Interviewer: A phenylalanine stands out on one loop of this site, in the CUB domain of mouse low-density lipoprotein receptor-related protein 12. Our binder is a nanobody, and both chains are numbered sequentially.

The target is: CGQWLKYFYGTFNSPNYPDFYPPGSNCTWLIDTGDHRKVILRFTDFKLDGTGYGDYVKIYDGLEENPRKLLRVLTAFDSHAPLTVVSSSGQIRVHFCADKVNAARGFNATYQVD

The starting binder is: QVQLQESGGGLVQAGGSLRLSCAASAALSSIELIGWYRQAPGKERAAAAAAEINGIKMAADSVKGRFTISRDNAKNTVYLQMNSLKPEDTAVYYCAALLSSGSTWFYWGQGTQVTVSS

In silico complex, binder last:
């Protein structure tokens, strides 16, 4: 699961959305618009399981897993919508990881350049 | 890999305060999310408070305004200041960390008991 997203807007979601995501999901979306404008990433629905070992969505400014460029680590604490994350460039990396126990409906996300 | 060691738990009367510490074996700069989960008797483990490496802090609604999380990067230690404690805060408190590389899983400490008497 996961995708390269090259257009200046788009939509993606957790596996099976709006049904529960599979336990053990490990998905990456790379948004690389080819444009210098900021990317506005909006989660229109967001629900992660808060039990067990932990589920998360990591969001980086740029395409690298660079902790100095981390924008957010979304978890069950963030199980509300809408959530908005803004990059400094036309690139965002999104990494969804679910543990092997329990799940929730996950998320739906849209993005566009500013 | 990281090892996490909690300390600072104990017995306190309602209305009192405690500060929990979590010492990490790795630099906090390599930990993207670190926080505190708690498990009360007969209940599932639930998130209490957490901090992202970028400075964003989160807390469960049941502890907002009473619990404050902070980081000391020089000591590789995260603290949970717990004020205005209530009997329902009685639980084993676990430190948990998500590293930036090497693993997709949270690492967990062994836990520290907090007991709040009425």

How do they meet?

Designer: That residue, target Phe77, rests against the binder's framework and CDR2. CDR1 and CDR2 pair acids with target Lys58 and Arg72, while CDR3 covers target Tyr56. All structures and binding outcomes here are computed, not measured. Each step mutates the best design so far, the template, and only improvements carry forward.

Interviewer: Is the binder worse after I56Y, in CDR2?

Designer: No, it is predicted to bind better and becomes the template. Tyrosine lies against target Arg72 as isoleucine did, perhaps offering the arginine a broader face. Binder Asn54 also gains a hydrogen bond to target Leu70's backbone.

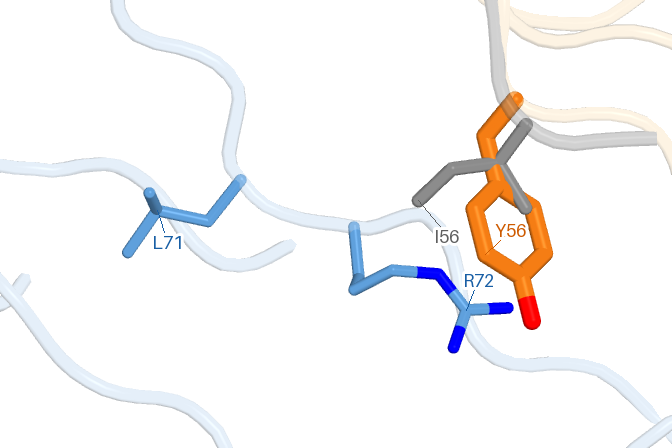
I56Y beside target Leu71 and Arg72, with the old side chain gray, the new one orange and target residues blue. Dashes in these pictures mark polar contacts in a single prediction; the text goes by what most predictions agree on, which may be fewer bonds.

Interviewer: Do E32D in CDR1 and M58K in CDR2 sacrifice binding strength?

Designer: No, predicted strength improves, and both are kept. The shorter Asp32 retains the salt bridge to target Lys58 but loses target Tyr60. Where methionine only touched target Phe77, the binder's new Lys58 adds a salt bridge to target Asp78 and a hydrogen bond to Val73's backbone. Those may outweigh its nearness to the target's positive Arg72, though this step cannot divide the credit.

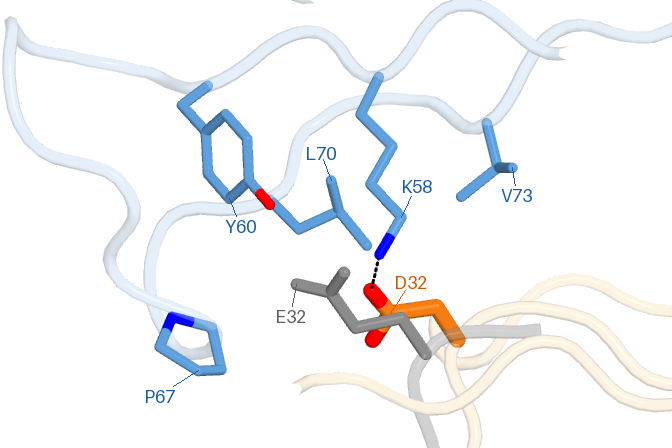
E32D with target Lys58, Tyr60 and Leu70.

Interviewer: Which way do A50S and I53Y in CDR2, with T104S in CDR3, shift affinity?

Designer: Downward, by prediction. Ser50 still meets target Phe77, while Tyr53 loses isoleucine's faint touch on target Leu70. Ser104 keeps the backbone hydrogen bond to target Tyr56 but, lacking threonine's methyl, leaves Cys97. Any of these could contribute.

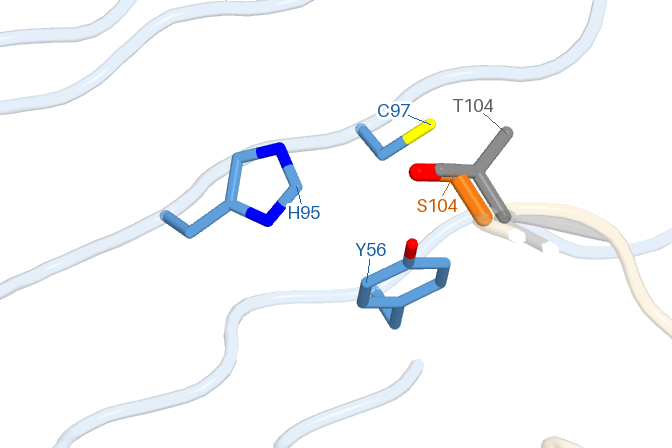
T104S with target Tyr56, His95 and Cys97.

Interviewer: Is the binder worse after L98F, in CDR3?

Designer: Yes, its predicted binding is far worse. Leucine fits against target Tyr56 and Lys58; phenylalanine trades that lysine for Val73. Binder Leu33 loses its own contact with Val73, so the ring may disturb a close fit.

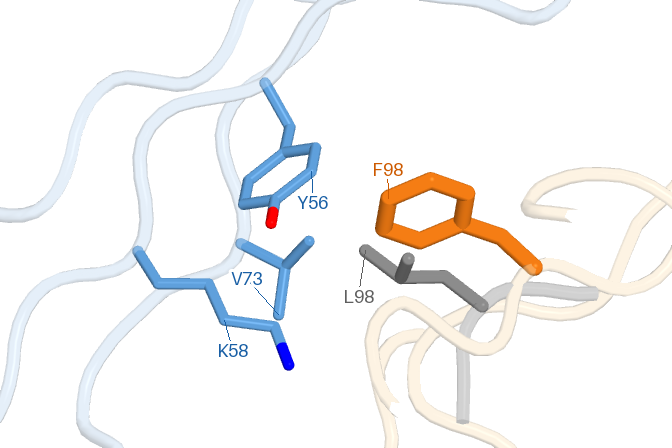
L98F with target Tyr56, Lys58 and Val73.

Interviewer: Do D32N, E52N in CDR2 and F106W in CDR3 sacrifice strength?

Designer: Yes, a great deal in the prediction, and no reliable complex emerges. Neutral asparagines cannot make the salt bridges to target Lys58 and Arg72, and tryptophan enlarges a ring that sat against target Tyr53 and Gly54. The individual costs are unknown.

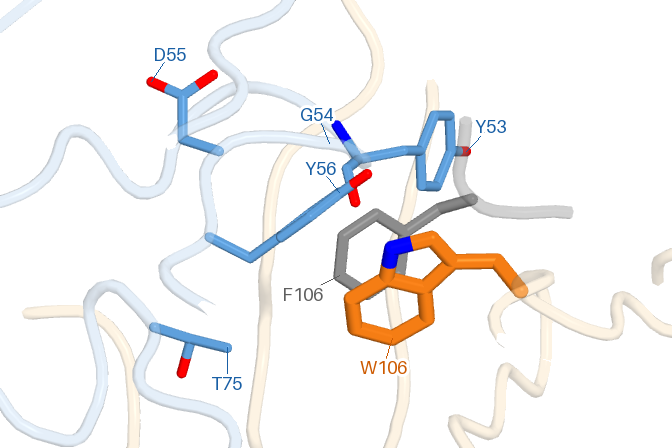
F106W with target Tyr53, Gly54 and Tyr56.

Interviewer: Predict the direction for E52I, T104V and F106M.

Designer: Affinity likely drops sharply. Ile52 gives up glutamate's salt bridge to target Arg72 and hydrogen bond to Val73's backbone. Met106 only grazes target Tyr53 and Gly54. Val104 adds a contact with target His95, apparently too little to compensate.

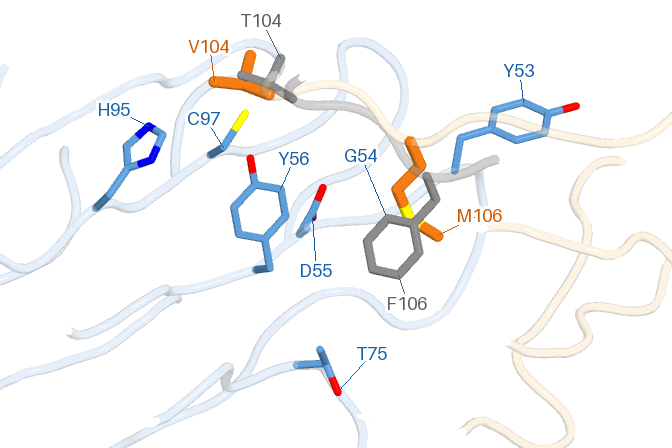
T104V and F106M with target Tyr53, Gly54, His95 and Cys97.

Interviewer: Is the binder worse with E52G and L98F?

Designer: Yes, it is predicted to be far worse, with no dependable placement. Glycine removes the acid facing target Arg72, but L98F is already costly alone, so glycine's share is unclear.

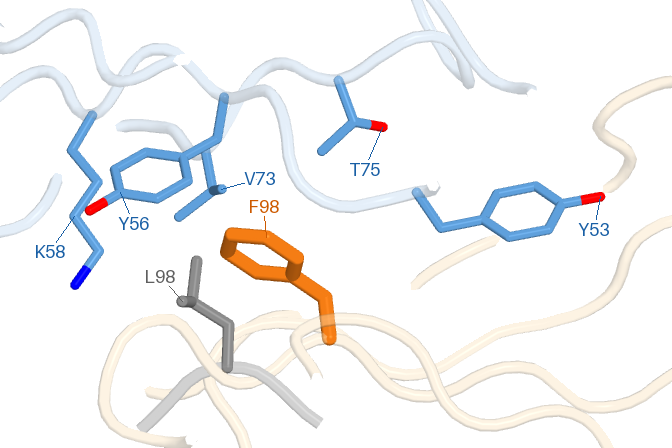
L98F with target Tyr56, Lys58 and Val73.

Interviewer: Do E52D, I53L and K58R, all in CDR2, sacrifice strength?

Designer: Yes, predicted strength falls steeply, conservative as they look. Asp52 loses target Arg72 and only brushes Val73, suggesting that reach matters alongside charge. Leu53 skims target Pro67 instead of Leu70. Arg58 keeps the salt bridge to target Asp78 but no longer packs against it.

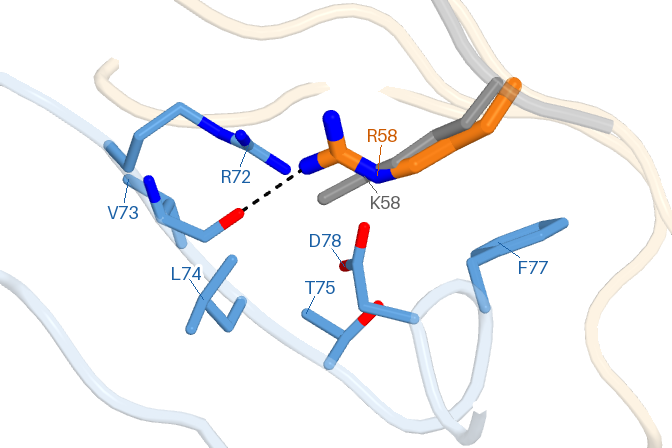
K58R with target Arg72, Val73, Phe77 and Asp78.

Interviewer: Where do D32Y and the CDR3 mutation W105S take affinity?

Designer: Likely downward. Tyr32 adds contacts with target Tyr60 and Pro67 but forfeits the salt bridge to target Lys58, and binder Leu98 and Leu99 lose that lysine too. Neither residue at 105 touches the target consistently, so I suspect the lost pairing.

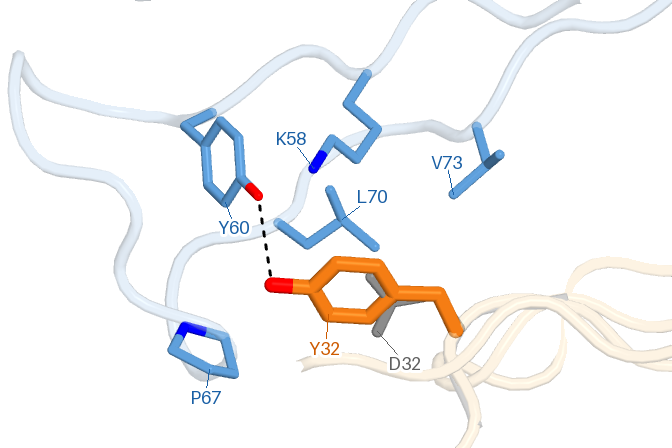
D32Y with target Lys58, Tyr60, Pro67 and Leu70.

Interviewer: Is the binder worse after Y56I, K58L and W105Y?

Designer: Yes, far worse in the prediction, and its position becomes uncertain. Isoleucine returns to the spot that faced target Arg72, and 105 had no stable contact to lose. Leucine cannot reproduce lysine's bonds to target Asp78 and Val73, making it a plausible culprit.

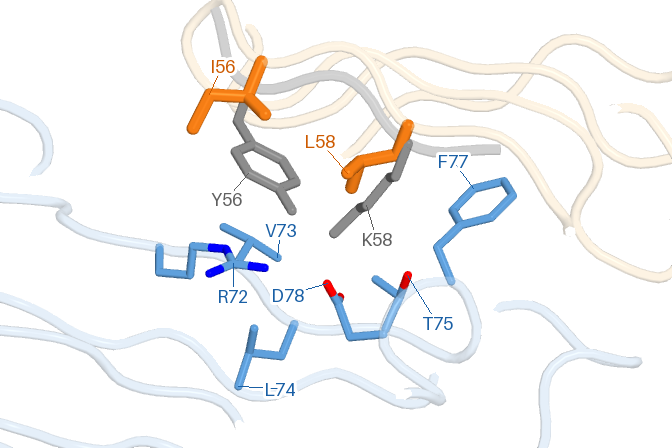
K58L and Y56I with target Arg72, Phe77 and Asp78.

Interviewer: Do L98I and T104D sacrifice strength?

Designer: Yes, predicted strength declines. Isoleucine, branched nearer the backbone than leucine, holds target Tyr56 but misses Lys58. Asp104 stays on target Cys97 but loses the backbone hydrogen bond to Tyr56. Either loss could matter.

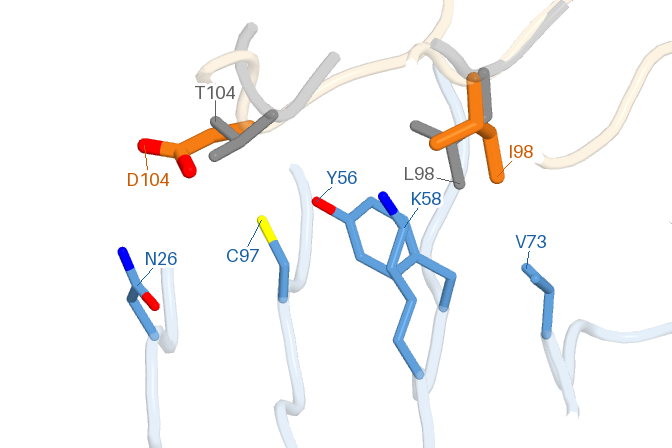
L98I and T104D with target Tyr56, Lys58 and Cys97.

Interviewer: Predict the shift from Y56I, with S101G and S103P in CDR3.

Designer: Upward; affinity likely rises, and this becomes the template. Ile56 keeps the contact with target Arg72. Neither serine engaged the target steadily, and Gly101 and Pro103 only graze its Lys58 and Tyr56. Glycine and proline may favor a suitable loop shape, but the contacts explain little.

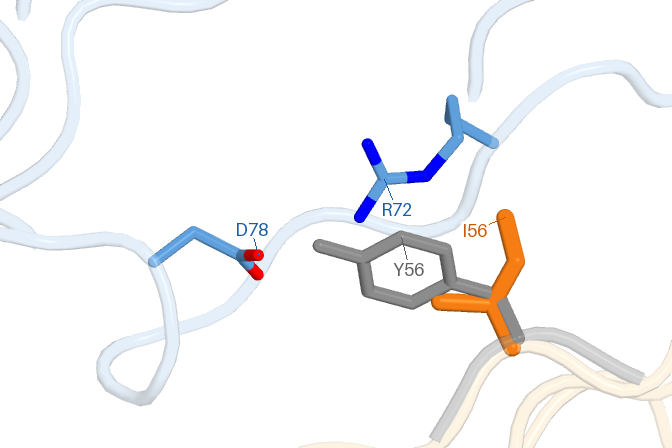
Y56I with target Arg72 and Asp78.

Interviewer: Is the binder worse after I56Y and T104P?

Designer: Yes, it is expected to bind worse. Tyr56 again meets target Arg72, and Pro104 adds target Tyr56 to threonine's contact with Cys97. Tyrosine helped earlier, so consecutive prolines may constrain the loop, although the contacts don't show why.

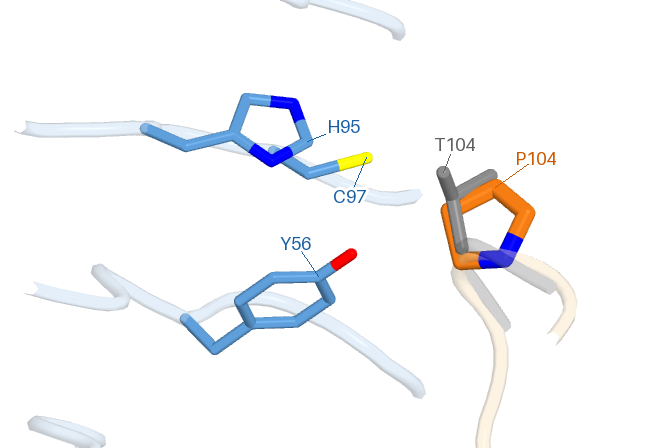
T104P with target Tyr56, His95 and Cys97.

Interviewer: Do I53V, L98V and G101D sacrifice strength?

Designer: Yes, computed strength drops. Val53 brushes target Leu70 as before. The shorter Val98 keeps target Tyr56 but loses Lys58, and Asp101 forms no lasting contact despite its complementary charge.

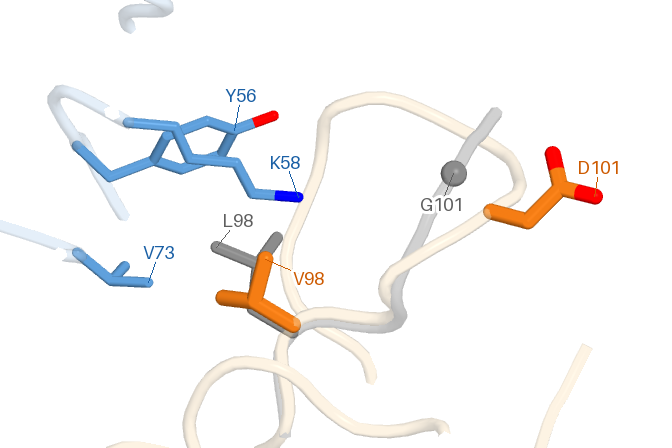
L98V and G101D with target Tyr56, Lys58 and Val73.

Interviewer: Which way do S100D and T104Y, both in CDR3, move affinity?

Designer: Far downward, by prediction. Asp100 trades serine's contact with target Pro67 for a salt bridge to target Lys58, but binder Leu99 loses its backbone hydrogen bond to that lysine. Tyr104 leaves target Cys97. A new charge pair seemingly cannot make up for a disturbed loop.

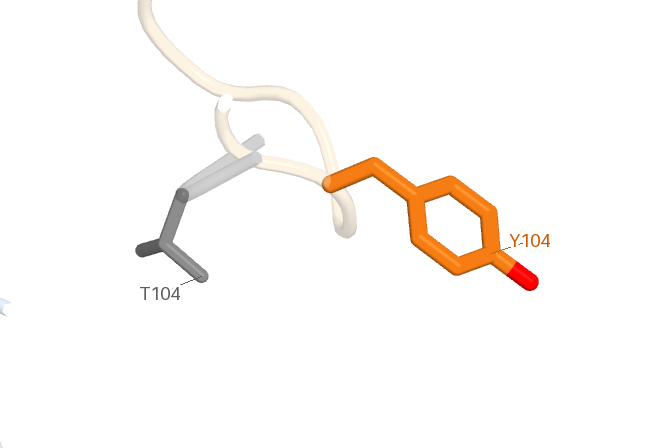
T104Y, with the old binder laid onto the new pose and no target residue close enough to draw.

Interviewer: Is the binder worse after L99M and P103R, in CDR3?

Designer: Yes, modelled binding is much worse. Met99 preserves the backbone bond to target Lys58, and Arg103 only skims target Asn26, Tyr56, His95 and Cys97. Binder Ser100 and Thr104 lose target Pro67 and Cys97, perhaps because the loop loses proline's rigidity.

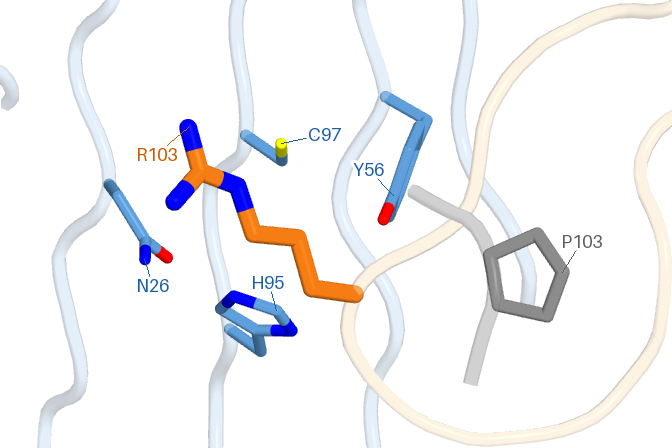
P103R near target Asn26, Tyr56, His95 and Cys97, with the old binder laid onto the new pose.

Interviewer: Do D32Q, L98T and F106T sacrifice strength?

Designer: Yes, heavily in the prediction, leaving no trustworthy arrangement. Glutamine removes the charge paired with target Lys58, while small, polar threonines replace hydrophobic side chains that met target Tyr56 and Gly54. Their effects cannot be separated.

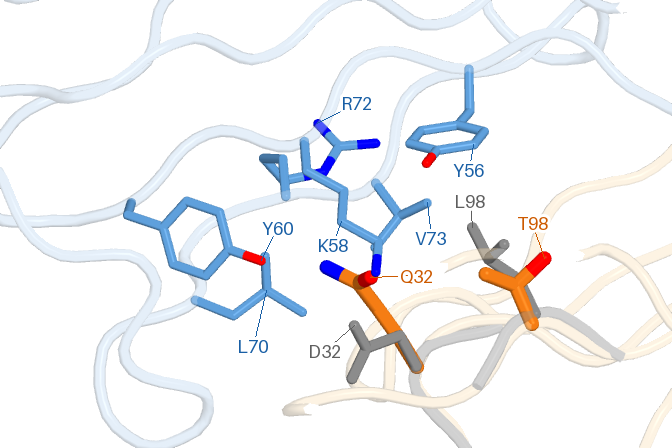
D32Q and L98T near target Tyr56, Lys58 and Leu70, with the variant laid onto the earlier design's pose.

Interviewer: Predict the direction for A50F and I53R.

Designer: Affinity likely rises, and both join the template. Phe50 extends alanine's contact with target Phe77 to Thr75. Arg53 lies against target Pro67 and Leu70, where isoleucine hardly reached. Binder framework residues Arg45 and Ala47 also gain backbone hydrogen bonds to target Gly52 and Gly50. Fuller packing may explain the gain, though neither mutation is isolated.

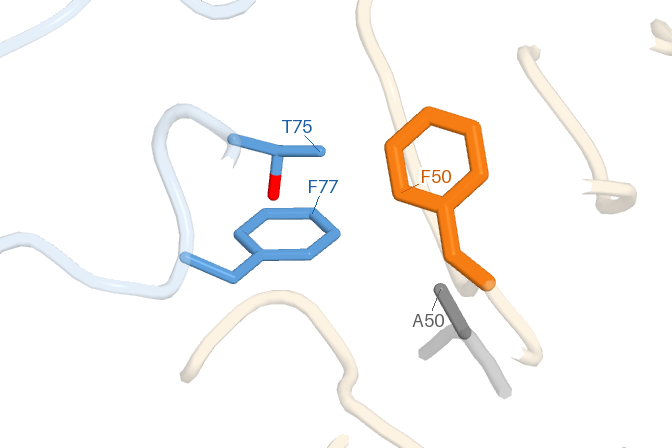
A50F with target Thr75 and Phe77.

Interviewer: Is the binder worse after K58M?

Designer: Yes, predicted binding is far worse. Methionine keeps target Phe77 but loses the Asp78 salt bridge, the hydrogen bond to Val73's backbone and the contact with Thr75. As a lone mutation, it suggests that lysine's charged tip is worth much more than any repulsion from target Arg72 costs.

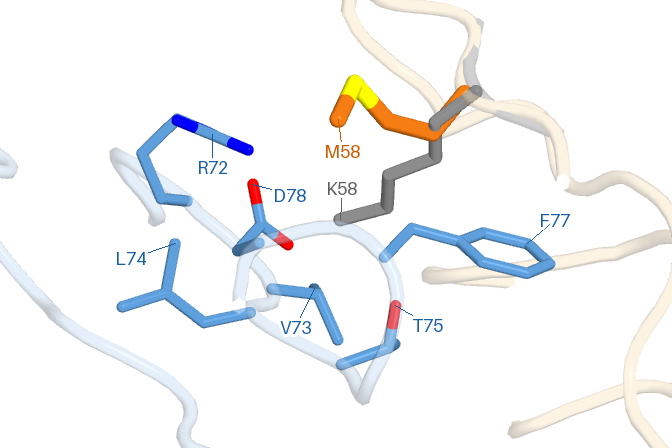
K58M with target Val73, Thr75, Phe77 and Asp78.

Interviewer: Which design comes out best overall?

Designer: The template carrying E32D, A50F, I53R, M58K, S101G and S103P, with isoleucine back at 56. It is predicted to bind far better than the start, with a confidently modelled interface.

Its sequence is: QVQLQESGGGLVQAGGSLRLSCAASAALSSIDLIGWYRQAPGKERAAAAFAERNGIKKAADSVKGRFTISRDNAKNTVYLQMNSLKPEDTAVYYCAALLSGGPTWFYWGQGTQVTVSS

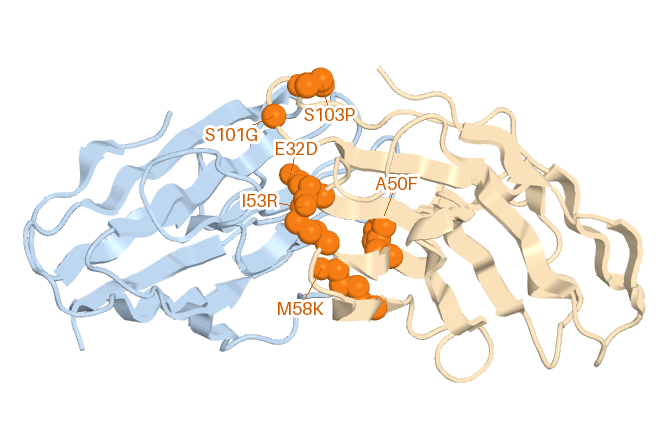
The whole final complex, with the target pale blue, the binder pale orange and side chains that differ from the start as orange spheres.

Interviewer: So what does this target want from a binder?

Designer: The predictions favor well-placed charges beside snug packing. Single mutations give the clearest support to binder Lys58, paired with target Asp78, and binder Leu98, fitted against target Tyr56 and Lys58. Combined mutations support an acid at binder 32 for target Lys58 and the longer glutamate at 52 for target Arg72.

Around these, the predictions favor binder Phe50 against target Phe77, Arg53 along target Pro67 and Leu70, and isoleucine or tyrosine at 56 against target Arg72. In CDR3 they favor Gly101 and Pro103 together, Thr104 against target Cys97, and Phe106 over target Gly54 and Tyr56. They argue against neutralizing the paired charges, shortening Glu52, reshaping Leu98, or adding contacts at the expense of the loop's existing fit.